# Tuning a minibinder against a DUF3090 family protein

The starting design is an 88-residue minibinder that rests its third helix on a sheet of the target, a DUF3090 family protein from a Chloroflexota bacterium, and pairs its first strand with a target strand. Every structure and binding outcome here comes from computation, with nothing measured in the laboratory.

Target sequence: MPDDRAYARHDLGVCAFVEPESVGPPGRRFFRLRASGEHGSALLWLEKEELHELATTIKRLLRTAVRVTGEPVAAASADTRADHDQKVFALSLGHDRSTGRYMLLAQCSDEEDDAIALWIEHDTLDWLADRAFEVCDAGRPRCAFCGAAAPADETHSCPRAN

Starting design: NEDEPVSEEERRKLIEELRNSIDKELGEKLYKQLIEIEEELKKLSARQFRALIRKLMIMAKLKEKKGIDWISIVFGLGKGAPFEFKLN

Here is the predicted structure of the unmutated complex.
């Protein structure tokens, strides 16, 4: 499997979405990217700092990029089980100028080909960054009654609660 | 011992092998970037250092074969400070 498969064990193709998510209660949150592409789906677990750095890098990249108007990839699978569920060891973001697509390459261990490749259109990547910032900033709980985010280290007193 | 840093000799050997395994111009760019952070590289375990070299090789070959311009976010390889490389 030398040259054709050297960069990734799995290539998901063009992704319909790559959605950042946080899981768990405040103070004990885990972060992941949930991706669905032409050839499969993945959950990619990473640290909050890594997700924030990814979002920052994407915004820096896209401020100067020529937007390629491509067709959005159609709706994500209804299946909630991912084909791959991996802790991310390293991430790389690249740009293929010939197609206008971006590659997010997630290496899942220190083994050479233990990686998952995600191809991402410009608008999907831009949305990913926006959602990543929102997910990283949403560490504070929101009131079930009014939706307001509580200030740090304070209990929210909701006027709608009876 | 994979949990300990590689020797200075082994580190230089692996960096040189990387430089010589890829396109000459790209290899020189990577070599300069690696030398600039050599003191940080000394802190990596052998496992981490070898993983970094392999990742750089893969990225360089993808640039050669598919024309990928890397912005290159390389997060911490386990623990430690993230490294960033550019292969454009």
């Amino acid at each position: 499997m030398p040259d054709d498969r050297a960069y990734a064990r799995h290539d998901l193709g063009v992704c319909a979405f790559v959605e950042p998510e946080s899981v768990g209660p405040p103070g004990r949150r885990f972060f992941r990217l949930r991706a669905s592409g032409e050839h499969g789906s993945a959950l990619l677990w990473l640290e909050k700092e890594e997700l924030h750095e990814l979002a920052t890098t994407i915004k820096r990249l896209l401020r100067t990029a020529v937007r390629v108007t491509g067709e959005p990839v159609a709706a994500a699978s209804a299946d909630t089980r991912a084909d791959h569920d991996q802790k991310v060891f390293a991430l790389s973001l690249g740009h293929d100028r010939s197609t206008g697509r971006y590659m997010l390459l997630a290496q899942c261990s220190d083994e050479e080909d233990d990686a998952i490749a995600l191809w991402i259109e410009h608008d999907t990547l831009d949305w990913l960054a926006d959602r990543a910032f929102e997910v990283c900033d949403a560490g504070r709980p929101r009131c079930a009654f009014c939706g307001a985010a509580a200030p740090a280290d304070e209990t929210h007193s909701c006027p709608r609660a009876n | 011992n994979e949990d300990e840093p590689v020797s200075e000799e082994e580190r230089r050997k692996l960096i040189e092998e990387l430089r010589n395994s890829i396109d000459k111009e790209l290899g020189e760019k990577l070599y300069k970037q690696l030398i600039e952070i050599e003191e940080e590289l000394k802190k990596l375990s052998a496992r981490q250092f070898r993983a970094l070299i392999r990742k750089l090789m893969i990225m360089a070959k993808l640039k050669e074969k598919k024309g990928i311009d890397w912005i290159s976010i390389v997060f911490g390889l386990g623990k430690g400070a993230p490294f960033e490389f550019k292969l454009n």

Along the binder's helix, A51 touches target F89, K55 hydrogen-bonds to target S92, and I58 and L62 lean on target Y7. In its strand, D69, I71 and S72 form backbone hydrogen bonds with target H95 or L93, while W70 lies across the sheet. Binder E84 adds a salt bridge to target R60. All substitutions are in the binder.

## 1. L62->E + W70->K

This mutant is predicted to bind worse than the starting design and is dropped. Helix position 62 trades packing against target Y7 for a salt bridge with target R9. On the strand, tryptophan covers target S92, L93, G94, M103 and L105, whereas lysine only grazes the surface, and the binder shifts. Putting charges where nonpolar groups sat is probably costly, but the two effects cannot be separated.

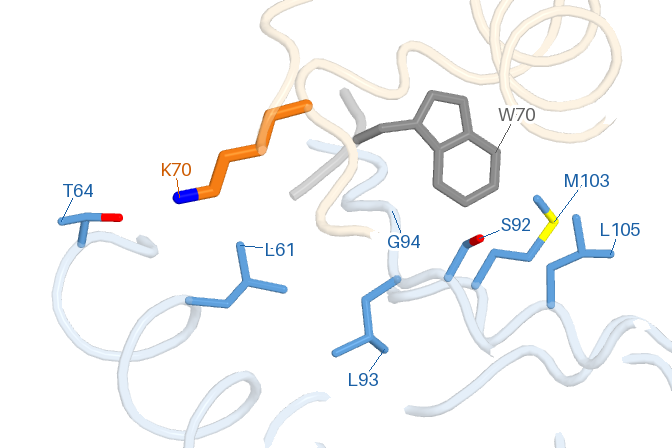
W70->K is shown with the old side chain gray, the new one orange, and target L61, T64, S92, L93, G94, M103 and L105 blue. Here and below, any dashes link polar atoms that lie close in one sampled model; the text follows the consensus of the predictions, so the two can differ.

## 2. M57->R + K66->R

With these two arginines the modelled interface improves, and the mutant becomes the best design so far. Helix position 57 has no lasting contact with the target in either form. In the loop, K66 rests on target Y7, while R66 just brushes target D96 and W119. Binder M59 also leaves target S92. These contacts do not explain the gain.

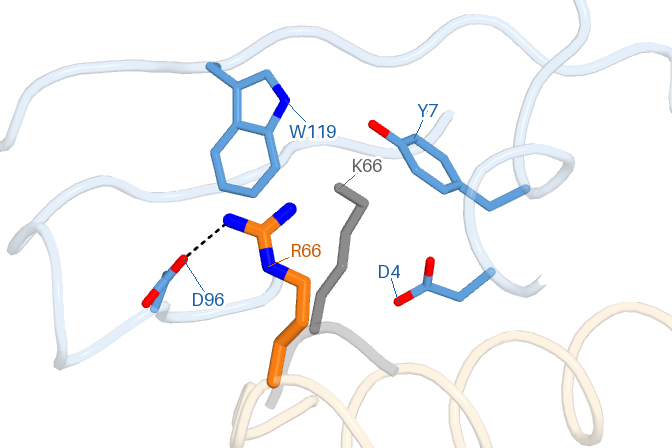
K66->R appears beside target D4, Y7, D96 and W119.

## 3. S72->E

Glutamate here makes the modelled interface deteriorate, so serine stays. In the best design so far, this strand residue hydrogen-bonds to target S92. The glutamate reaches target T57, forms a salt bridge with target R60 and bonds through its backbone to target L93. However, the binder moves, and its R47, A51 and W70 lose interactions with target D110, F89 and S92, respectively. Accommodating a long, charged side chain may cost more than the new contacts return.

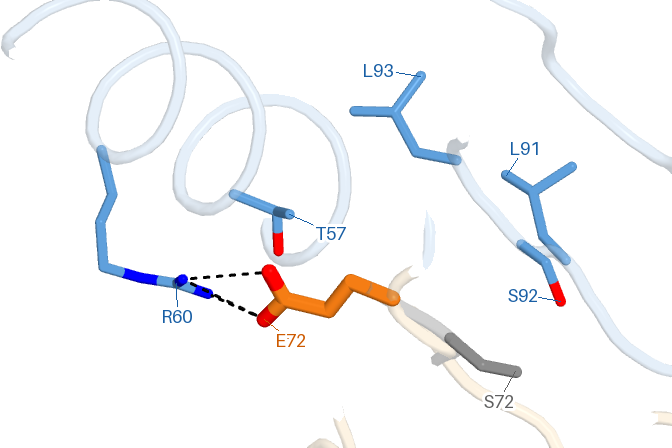
S72->E is drawn with target T57, R60, L91, S92 and L93.

## 4. R54->G + L62->M

Predicted binding is about the same, and neither substitution is kept. Both lie in the helix. Glycine gives up most of the arginine's contact with target E112, which gains a salt bridge to binder R57. Methionine preserves the leucine's packing against target Y7 and also reaches target M103, as suits a flexible nonpolar chain. Small gains and losses may cancel.

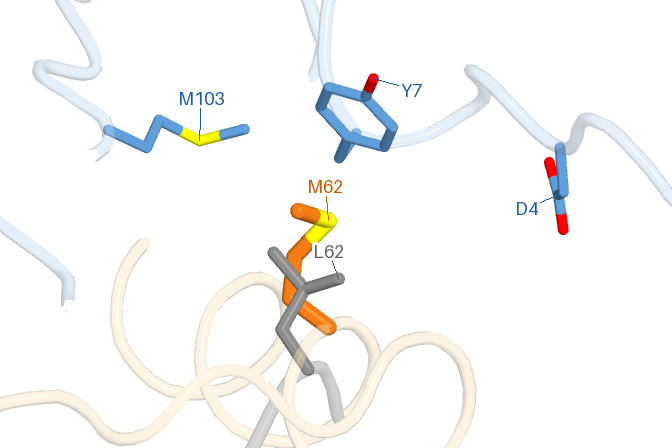
L62->M is seen near target D4, Y7 and M103.

## 5. R47->E + R54->N

Replacing both helix arginines leaves the modelled interface about level, and the mutant is set aside. Position 47 loses its salt bridge with target D110 and now puts a negative charge beside it. N54 still touches target E112 and hydrogen-bonds to the backbone of target D110, while binder R57 pairs with target E112. These additions may offset the expected repulsion, or the original bridge may matter little.

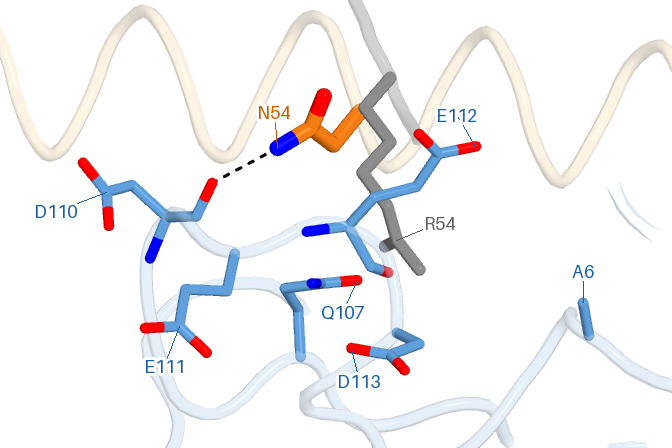
R54->N is shown among target A6, Q107, D110, E111, E112 and D113.

## 6. K55->A + G80->I

This pair is predicted to bind better, and both substitutions carry forward. In the helix, K55 lies against target A90 and hydrogen-bonds to target S92, whereas alanine hardly reaches the sheet. Loop position 80 exchanges a faint contact with target E49 for one with target E53.

The binder resettles: its A51 gains a backbone hydrogen bond to target Q107, I58 meets target L105 and M59 meets target M103, although some other contacts lapse. Removing the long lysine plausibly lets the helix sit more snugly, but neither substitution is tested alone.

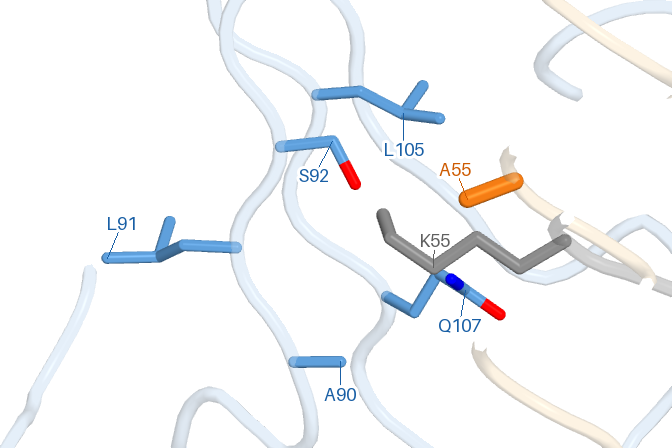
K55->A is pictured with target A90, L91, S92, L105 and Q107.

## 7. W70->Q + E84->Q

The two glutamines make little difference to predicted binding and are not retained. By now W70, on the first strand, rests against target G94 and H95, and its replacement only skims H95. On the second strand, neutral Q84 loses the salt bridge to target R60. Binder R54 and R57 both gain bridges to target E112, which may compensate. Neither original side chain seems indispensable in this arrangement.

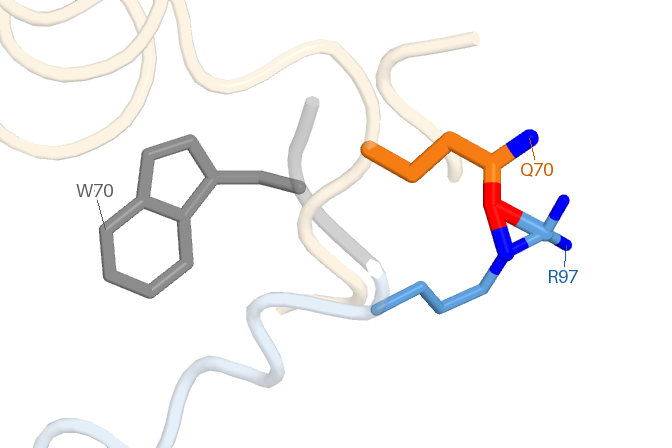
W70->Q is shown near target R97, with the old binder laid onto the new pose.

## 8. I58->S + E84->D

The modelled interface deteriorates, and the best design so far stands. In the helix, I58 spans target Y7 and L105, but the small, polar serine reaches only Y7. The shorter acid at position 84 loses target R60. The binder also shifts, giving up the A51 bond to target Q107 and the M59 contact with target M103. Lost nonpolar packing is a plausible cause, though this mutant alone cannot assign the blame.

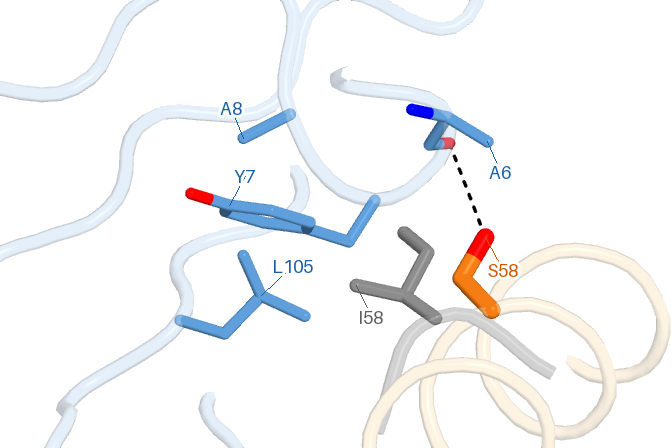
I58->S appears with target A6, Y7, A8 and L105.

## 9. V74->I

With isoleucine the design is predicted to bind better, and the substitution is kept. Valine, on the first strand, makes only glancing contact with target L91 and S92. Isoleucine settles against T57 in a target helix, and binder R54 regains contact with target E112. The extra carbon probably fills space beside that helix while preserving the beta-branched shape that suits a strand.

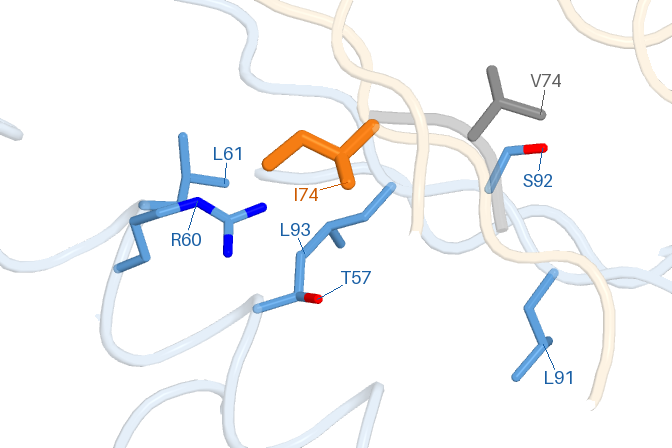
V74->I is drawn among target T57, R60, L61, L91, S92 and L93.

## 10. G67->D

The modelled interface improves, so D67 joins the best design so far. Glycine, in the loop before the first strand, has no stable partner on the target. Aspartate lies against target R97, making both a salt bridge and a backbone-to-backbone hydrogen bond, and binder I71 gains contact with target S92. The likely benefit is that backbone pairing now extends into the loop, supported by complementary charges.

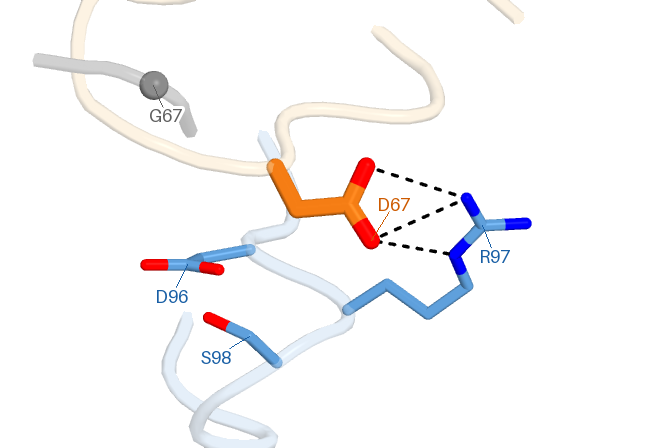
G67->D is shown with target D96, R97 and S98, the old binder overlaid on the new pose.

## 11. E84->D

On its own, this substitution leaves predicted binding essentially unchanged, and glutamate stays. Either acid on the second strand forms the salt bridge with target R60. That points toward I58->S as the harmful part of mutant 8, with the caveat that the surrounding design differs and D84 makes no bridge there.

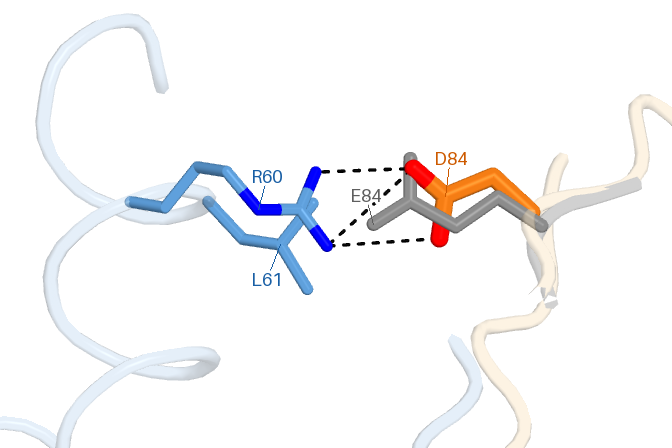
E84->D is seen beside target R60 and L61.

## 12. L77->N

The asparagine mutant is predicted to bind about equally well and is not adopted. Although L77 touches target F89 in the starting design, neither leucine nor asparagine now holds a contact from this loop position. The change in polarity therefore seems to have little interface to act on.

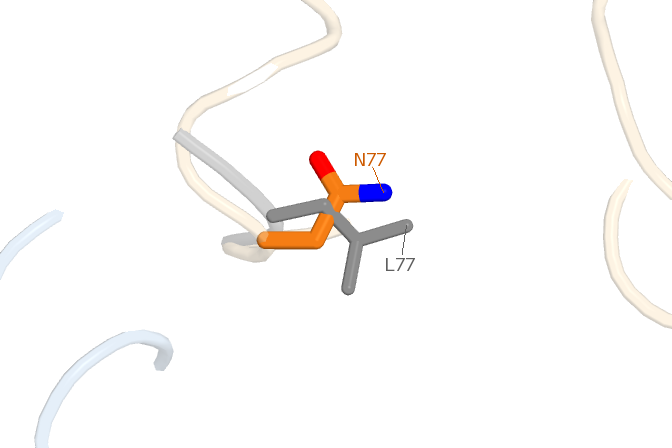
L77->N is shown with no target residue close enough to draw.

## 13. S72->T

The modelled interface holds steady with threonine, and serine remains. Both make the same backbone hydrogen bond to target L93, and elsewhere binder R47 picks up contact with target D110. Strand pairing uses main-chain atoms, so an added methyl group apparently fits where the longer, charged glutamate is disruptive.

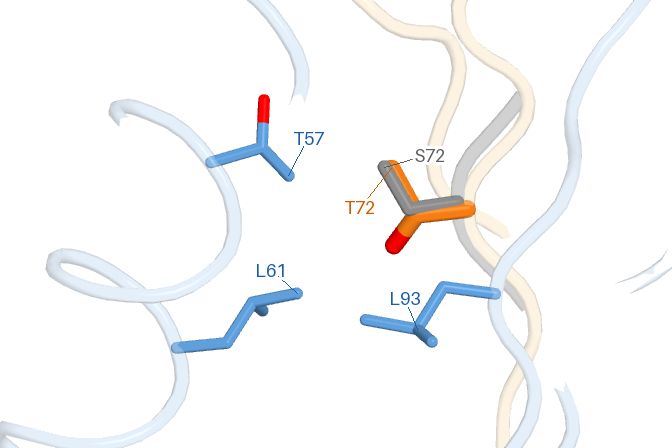
S72->T is pictured near target T57, L61 and L93.

## 14. I68->M + S72->A

Predicted binding barely moves, and neither substitution carries forward. In the loop, methionine keeps the contacts with target H95 and D96 and adds target W119. Meanwhile binder L62 loses that tryptophan, and binder M59 and I74 leave target M103 and T57, so packing seems mainly redistributed. A72 retains the backbone bond to target L93, suggesting that the serine hydroxyl is dispensable.

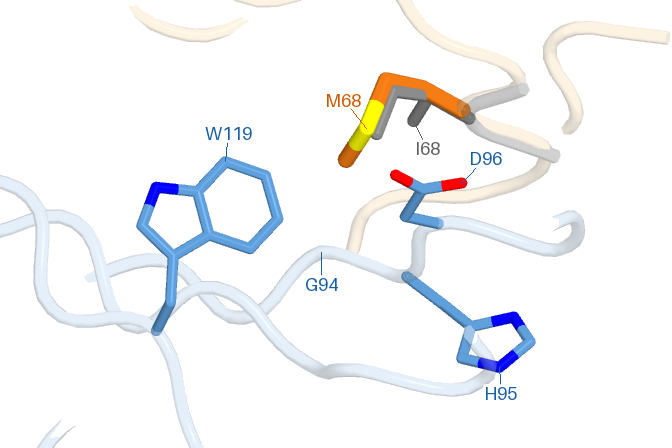
I68->M appears alongside target G94, H95, D96 and W119.

## 15. I80->K

Lysine is predicted to bind neither better nor worse, so isoleucine stays. From this loop, both side chains only graze target E53. Opposite charges might be expected to help, but no salt bridge forms, and the one contact gained is between binder I58 and target E112.

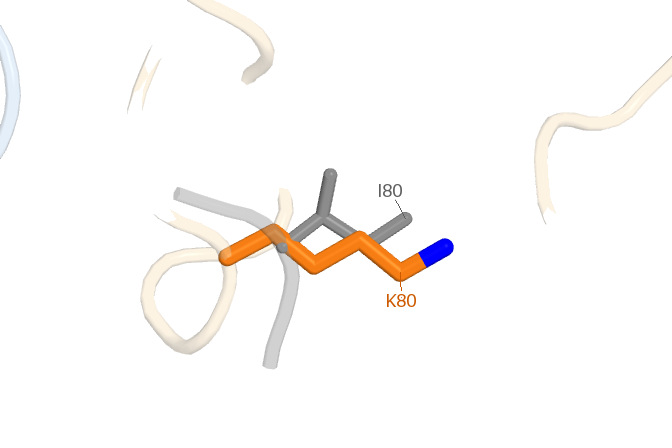
I80->K is shown without target residues, none being near enough to draw.

## 16. A51->Y + I80->R

The modelled interface comes out about even, and the pair is left behind. In the helix, tyrosine keeps the packing against target F89 and the backbone bond to target Q107, and adds contact with target A90 and a hydrogen bond to target D110. R80 finds no steady partner. Binder R50 and R54 gain polar interactions, while binder R47 leaves target F89. The added contacts bring no evident benefit, perhaps because exposed polar groups do about as well with water.

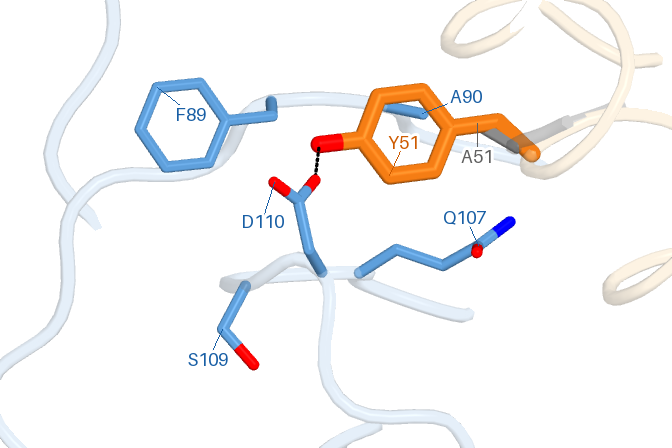
A51->Y is drawn with target F89, A90, Q107, S109 and D110.

## The final design

The overall best is mutant 10, which carries K55->A + M57->R + K66->R + G67->D + V74->I + G80->I. It is predicted to bind far better than the starting design, and its interface is modelled with confidence.

Final sequence: NEDEPVSEEERRKLIEELRNSIDKELGEKLYKQLIEIEEELKKLSARQFRALIRALRIMAKLKEKRDIDWISIIFGLGKIAPFEFKLN

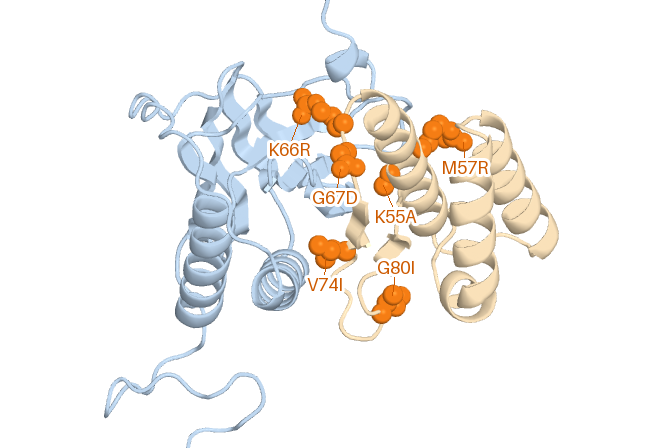
The whole final complex shows the target in pale blue and the binder in pale orange, with side chains that differ from the start as orange spheres.

## What this target wants from a binder

The predictions favor a long run of backbone pairing, with binder D67, D69, W70, S72 and I74 following the target from R97 to L91. The clearest gains lie at its ends: an aspartate at 67 facing target R97, and an isoleucine at 74 against the target helix near T57. Position 72 suits a small residue such as serine, threonine or alanine.

On the binder's helix, they favor nonpolar side chains at 58, 59 and 62, covering target Y7, M103, L105 and W119, with A51 beside target F89 and Q107. Alanine at 55 accompanies this fit, though its evidence comes from a paired substitution, as does that for R57, R66 and I80. Binder positions 47, 54, 77, 80 and 84 tolerate the alternatives tried, apart from D84 when combined with S58.

The models argue against glutamate at 72, against charging 62 and 70 together, and probably against a small polar residue at 58. Each of those mutants displaces the binder, and even where new salt bridges form, predicted binding is worse.